Side-chain swaps in a nanobody against Peptidase M15A

The surface this nanobody covers on Peptidase M15A, from Burkholderiales, is a patchwork of helices, strands and loops. It offers leucines and aromatic rings to lean on, serines and exposed backbone for hydrogen bonds, and a few positively charged side chains.

Here is the target: MPESPPPDIQLAPHFRLSELVISPSGERAGLRNEPQATQVRNLRRTAQWLETLRGALGCPITVLSGYRSPAVNKLVGGSNQSAHLRGLAADFIAPAFGSPRAVCERVLSLGLSFDKLMFDQLIYEGSWVHVGLAEVGAPMRNQVLTAVFAKGVPTQYRAGLV

And here is the starting nanobody, 123 residues long: QLQLVESGGGLVQAGGSLRLSCTASGFTLKMGWFRQGPGKEREFVASINSITGSPNYADSVKGRFTISRDNAKNTLYLQMNSLKSEDTAVYYCAAVTEPNYNEGLEDYVDIYWGKGTRVTVSS

Backbone model:
């Protein structure tokens, strides 16, 4: 018998759980992408981070990936150490604001200037922005990386926004 | 379910030009063109980052083909100039919609494919 879908949860004023568990490739592959209670608590923190950024940008944020189950993470080639596995990361864009690079620049200015938008990891991925948060009680690293894509080689990461 | 619809294929003499189009029904992160010639495996032709517009080309088409995208129309183009008989193939539009760490469009496992449009280059 088909099961009823679970109720969608409002994680923040403009972010629902369904947006932070989106996985089109997982759906096409028949993979479940259902976070446990611990990951949902982490996703609430990630969604609140995104909500603060949304307010600062003045426009919607589109989440491309949030929580990834181990199966979904493997499917998309993610690291087995990925913060996405714990609900502590999101990949996103904000096209009405500007490029992914411009978004990264605004995050940096907000984090440094106002202490309101701290992160463990911020990565400029070319086509999207990746943010990662530390576990509750752990210090944030404020790590900033840029993905460097080259034909025929694995993606390289350089320190800073370059 | 993302849909990709190609058009613009046809018969052209060597040295001629054609422009292929592909309209996507929704959001894409990257788009590209692949081709499959007679008796050959499908091969990468060109790709474009839907967000930044940055293109990438196979060596065999650099300088002759130009990939571009009209964001307002959600449409991908491939301008093919100086066509050769070895360019004869079925050309497929391809797209991906989410972050993936398997680099190169040709290495993605979750690619959406169009039905293809045939290009024949006659001597």
């Amino acid at each position: 018998m088909p099961e009823s879908p679970p109720p969608d949860i409002q994680l923040a004023p403009h972010f629902r759980l369904s947006e932070l568990v989106i996985s089109p490739s997982g759906e096409r592959a028949g993979l479940r992408n259902e976070p446990q209670a611990t990951q949902v608590r982490n996703l609430r923190r990630t969604a609140q981070w995104l909500e603060t950024l949304r307010g600062a940008l003045g426009c919607p944020i589109t989440v491309l990936s949030g929580y990834r189950s181990p199966a979904v993470n493997k499917l998309v080639g993610g690291s087995n150490q990925s913060a996405h596995l714990r609900g502590l990361a999101a990949d996103f864009i904000a096209p009405a604001f500007g490029s992914p690079r411009a978004v990264c620049e605004r995050v940096l200015s907000l984090g440094l200037s106002f202490d309101k938008l701290m992160f463990d990891q911020l990565i400029y991925e070319g086509s999207w922005v990746h943010v990662g948060l530390a576990e509750v009680g752990a210090p944030m690293r404020n790590q900033v990386l840029t993905a460097v894509f080259a034909k025929g080689v694995p993606t390289q990461y350089r320190a800073g926004l370059v | 379910q993302l849909q990709l619809v190609e058009s613009g294929g046809g018969l052209v003499q060597a040295g001629g030009s054609l422009r292929l189009s592909c309209t996507a029904s929704g959001f894409t992160l990257k788009m590209g063109w692949f081709r499959q010639g007679p008796g050959k495996e499908r091969e990468f032709v060109a790709s474009i980052n839907s967000i930044t517009g940055s293109p990438n080309y196979a060596d065999s088409v650099k300088g002759r083909f130009t990939i571009s995208r009209d964001n307002a129309k959600n449409t991908l183009y491939l301008q093919m100039n100086s066509l050769k008989s070895e360019d004869t193939a079925v050309y497929y539009c391809a797209a991906v919609t989410e972050p993936n760490y398997n680099e190169g469009l040709e290495d993605y496992v979750d690619i959406y494919w169009g039905k293809g449009t045939r290009v024949t280059v006659s001597s």

I number residues sequentially along each chain, without an antibody numbering scheme. Every structure and every change in binding comes from a computer model, and none is measured. Each mutant is built on the running best, initially the starting design, and compared with it.

We begin with F27Y+E98V, which is predicted to engage the target far less strongly than the running best. In the starting binder, F27 rests against target L64 and I93, while E98 lies along target P24 and S25 and hydrogen bonds to the serine's side chain and backbone. The mutant cannot be placed reliably. Valine cannot make those bonds, and tyrosine brings a hydroxyl to a greasy patch, so either swap could be responsible.

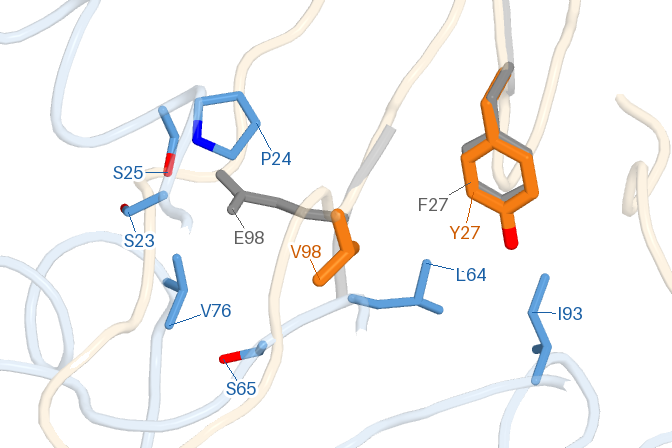
F27Y+E98V is laid onto the earlier pose near target P24, S25, L64 and I93, with old side chains gray, new ones orange and target residues blue. Here and below, any dashes link polar atoms that lie close in one sampled model; the description keeps to bonds found in a majority of the models.

Next is L29M, and if I had to sum up its predicted effect in a word, it'd be neutral. Methionine keeps the leucine's contacts with target S127 and W128 and also reaches L64. Elsewhere, binder D107 gains a salt bridge to target K151, while binder N100 and Y101 lose contacts with target V76. These changes may cancel, and we keep leucine.

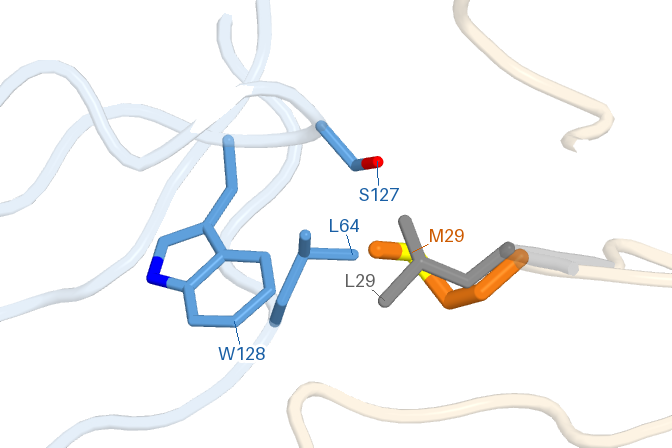
L29M is shown with target L64, S127 and W128.

If P99Y+E103A were made, binding would probably be severely compromised. Binder P99 nestles among target L64, S65, D91 and W128, and binder E103 touches target F149. No dependable pose emerges for the mutant. A tyrosine may be too large for the proline's place, but this pair cannot separate the two swaps.

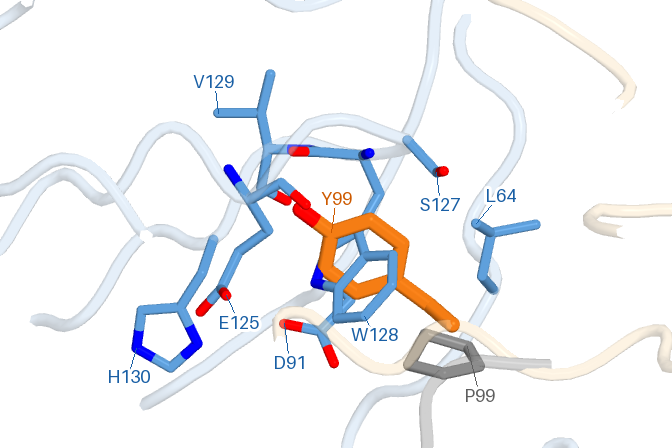
P99Y is overlaid on the earlier pose beside target L64, D91 and W128.

The E98L+Y101N mutant should bind far less avidly than the running best. Binder Y101 hydrogen bonds to target R68, pairs backbone to backbone with V76, and lies against G77, G78 and W128. Asparagine lacks that reach, and leucine at binder position 98 cannot supply the glutamate's bonds to target S25. Both losses are plausible causes, though the mutant's placement is uncertain.

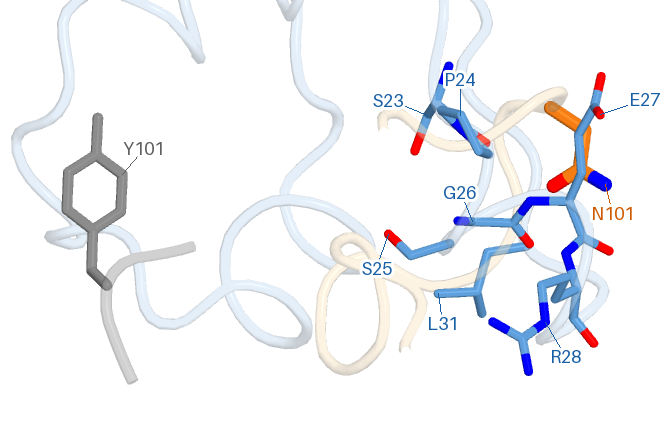
Y101N is shown on the earlier pose, with target S23, P24, S25 and R28 drawn.

After F27P, the predicted affinity is lower. The phenylalanine ring that covers target L64 and I93 is gone, and the model no longer settles on a pose. I infer that these strand residues favor a broad hydrophobic partner, although proline could also distort the binder's loop.

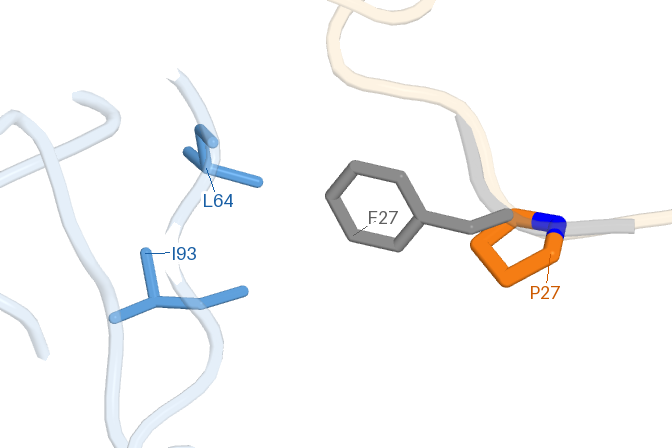
F27P is shown with target L64 and I93.

In the model, the P99M variant engages the target far less strongly than the running best. With no trustworthy pose, I cannot say where the methionine goes. It is hydrophobic, so greasiness alone seems insufficient beside target L64 and W128. Proline's compact ring, or its restraint on the backbone, probably matters.

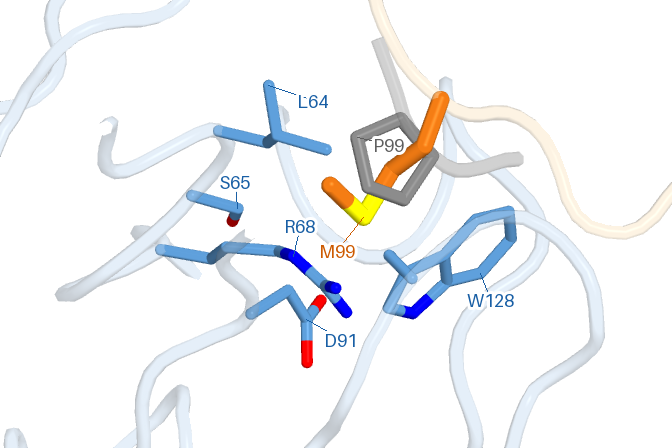
P99M appears among target L64, S65, D91 and W128.

For N49D+E103A, my one-word summary of the prediction is better. Aspartate at binder position 49 keeps the asparagine's hydrogen bond to target S127, and its charge may strengthen that bond. Where binder E103 touches only target F149, alanine fits against F149, A150 and K151, perhaps because a small side chain lets that loop come closer. Neither swap can claim the credit alone, and both go into the new running best.

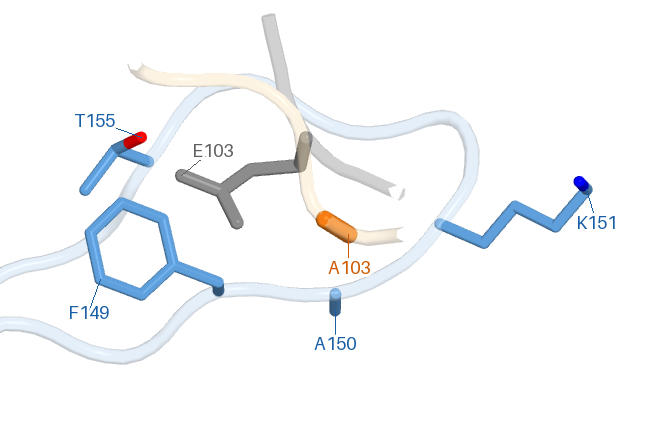
E103A is shown beside target F149, A150 and K151.

If we made I51V+P99G, binding would probably be badly weakened. Binder I51 contacts the target's P100 and S127, and valine shortens it by a carbon. Glycine removes the ring of binder P99 and loosens the backbone. The mutant has no reliable pose to inspect, but the earlier replacements of that proline make me suspect the glycine.

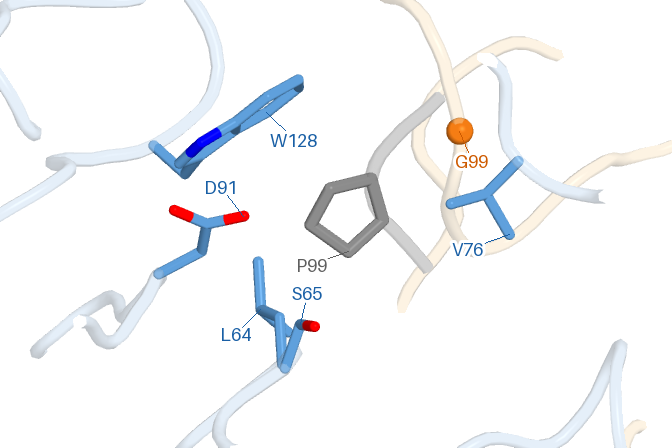
P99G is shown with target L64, S65, D91 and W128.

The Y112F mutant should bind about as well as the running best. Either ring leans on target R28, which suggests that the hydroxyl adds little. Binder E98 and D110 pick up hydrogen bonds to target S23 and S25 respectively, and binder L29 loses touch with target S127. With no net benefit, tyrosine stays.

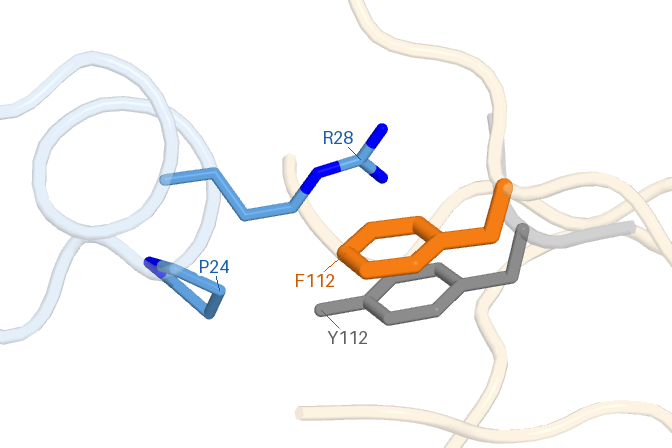
Y112F appears beside target P24 and R28.

After N102V, the computed affinity is higher. In the running best, binder N102 only grazes target F149, and valine does the same, so the local contacts don't explain the gain. Elsewhere, binder K30 gains a hydrogen bond to target S127, while binder P99 leaves target S65 and binder Y101 loses its backbone bond to target V76. The branched valine may be reshaping its loop. We carry it forward.

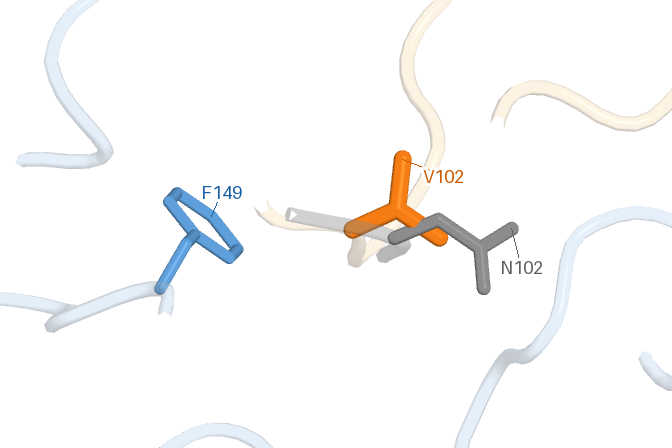
N102V is shown with target F149.

The I51R+Y101R variant is expected to engage the target much less strongly than the running best. Arginine at binder position 51 keeps target S127 but loses P100. At binder position 101, the tyrosine's hydrogen bond to target R68 disappears, along with its packing against R68, V76, G78 and F149. The arginine manages only a backbone bond to target V76 and contact with G77. Repulsion from target R68 may contribute, and new bonds to target S23 and S25 elsewhere apparently don't compensate.

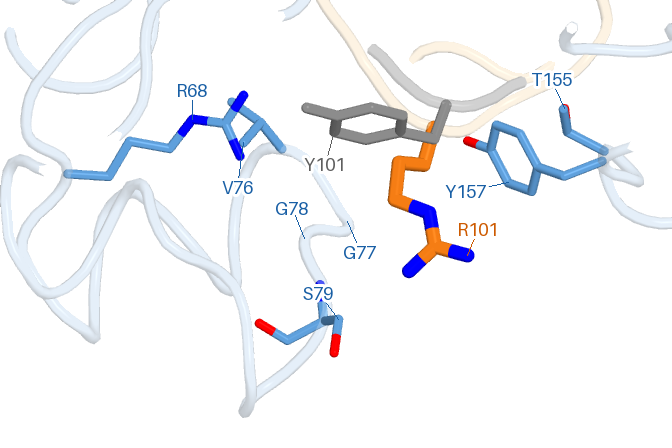
Y101R is shown among target R68, V76, G77 and G78.

If I had to give N100R a single word, the prediction would be neutral. Both side chains touch target V76, and arginine adds a hydrogen bond to target S25. Binder D110 also gains a backbone bond to target R28. However, binder Y101 loses packing against target R68 and V76, and binder V109 leaves target L75. It looks like an even trade, and the running best stands.

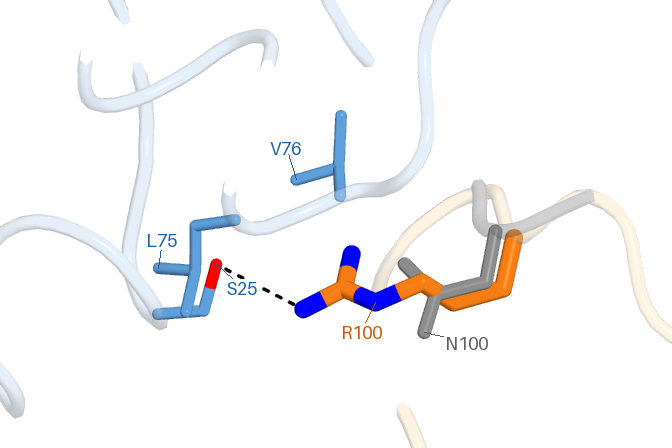
N100R appears with target S25, L75 and V76.

Were E98S+D107W made, binding would probably suffer greatly. Serine at binder position 98 still hydrogen bonds to target S25, but loses the glutamate's packing and its bond to that residue's backbone. Binder D107 by now forms a salt bridge with target K151, whereas tryptophan finds no lasting partner. Each swap removes a well-placed carboxylate, which may outweigh the hydrogen bonds gained elsewhere.

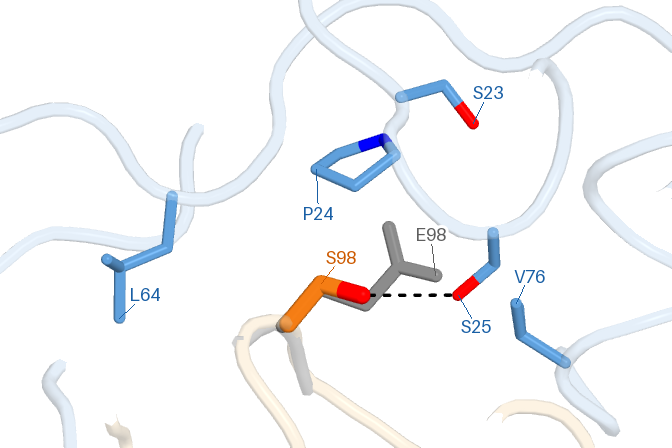
E98S is shown beside target S23, P24 and S25.

The Y101W+V102I mutant should bind much less avidly than the running best. Tryptophan spreads across target R68, V76, G77, D91 and W128 and restores the backbone bond to V76, but the tyrosine's hydrogen bond to R68 is lost. Isoleucine makes no consistent contact, and binder K30 lets go of target S127. A larger ring may be no substitute for the hydroxyl, though the isoleucine could share the blame.

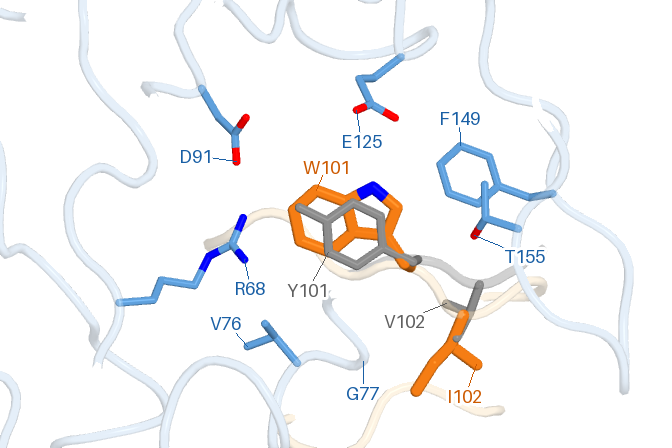
Y101W+V102I is shown with target R68, V76, G77, D91 and F149.

After N100R+V109P, the modelled affinity is higher. Arginine stays against target V76 and this time hydrogen bonds to the backbone of target L75. Proline gives up the valine's contact with that leucine and has no steady partner. Binder D110 gains a backbone bond to target R28, while binder Y101 and A103 shed some packing. Since N100R alone is neutral on this same background, proline seems to matter, either by stiffening the loop or by helping to position the arginine. Both swaps join the running best.

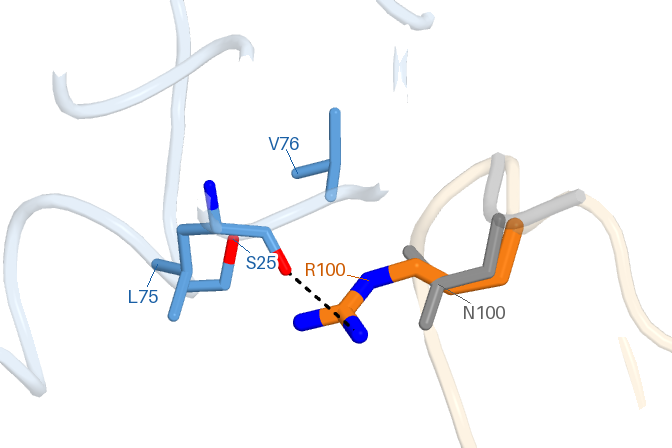
N100R is drawn beside target S25, L75 and V76.

The K30L+A103L variant is predicted to engage the target less strongly than the running best. Leucine at binder position 30 loses the lysine's hydrogen bond to target S127 and merely brushes it. At binder position 103, leucine keeps target A150 but trades K151 for F149. Binder L29 also loses target W128, and binder I51 shifts from target P100 to P95. The cost could come from the missing bond, the added bulk or both.

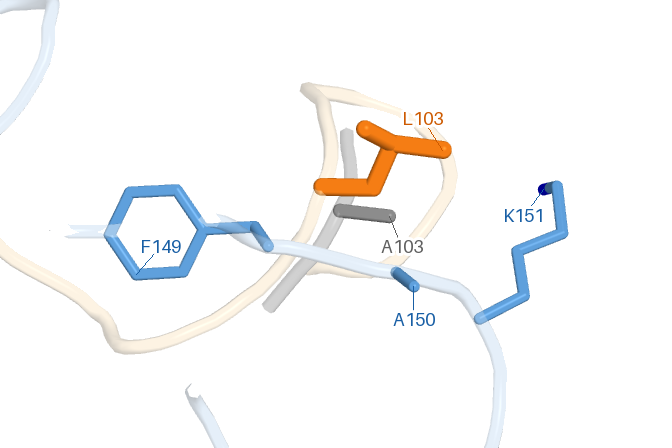
A103L is shown with target F149, A150 and K151.

For I51V, the prediction in a word is neutral. Binder I51 now sits against target I93 and P100, and valine reaches both, so the extra carbon seems dispensable. That points to glycine as the problem in I51V+P99G, although the background has changed since then. Isoleucine stays.

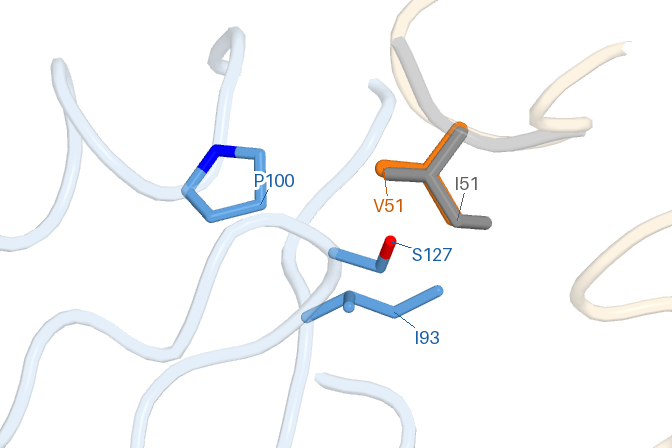
I51V appears with target I93, P100 and S127.

The best design overall carries N49D+N100R+N102V+E103A+V109P. It is predicted to bind far better than the start, and its interface is modelled with confidence.

Here is its sequence: QLQLVESGGGLVQAGGSLRLSCTASGFTLKMGWFRQGPGKEREFVASIDSITGSPNYADSVKGRFTISRDNAKNTLYLQMNSLKSEDTAVYYCAAVTEPRYVAGLEDYPDIYWGKGTRVTVSS

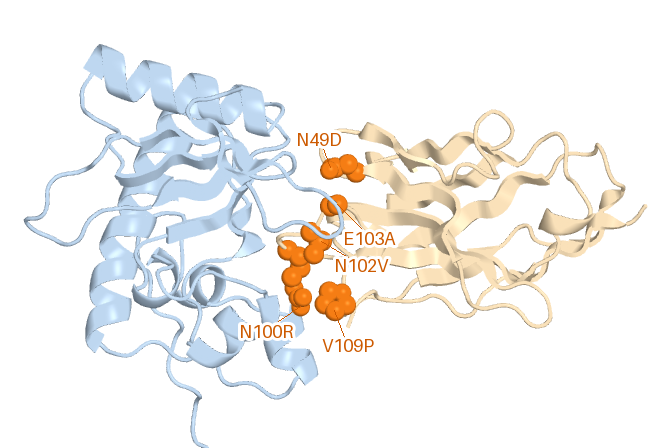
The whole final complex shows the target in pale blue and the binder in pale orange, with side chains that differ from the start as orange spheres.

So what does this target want from a binder? The predictions favor a central trio of binder residues: E98 to hydrogen bond with target S25, a compact P99 against target L64, D91 and W128, and Y101 to hydrogen bond with target R68. Every mutant that alters one of them fares far worse, though only the proline is tested alone.

Around that center, the predictions favor phenylalanine at binder position 27 over target L64 and I93, polar partners at binder positions 30 and 49 for target S127, and an acid at binder position 107 facing target K151. In the binder's long loop, they favor valine at 102, a small alanine at 103, and arginine at 100 together with proline at 109. Binder positions 29, 51 and 112 tolerate the similar hydrophobic side chains tried here. What the predictions advise against is replacing the binder's central proline, putting proline at its position 27, or trading its well-placed hydrogen bonds and salt bridge for hydrophobic bulk.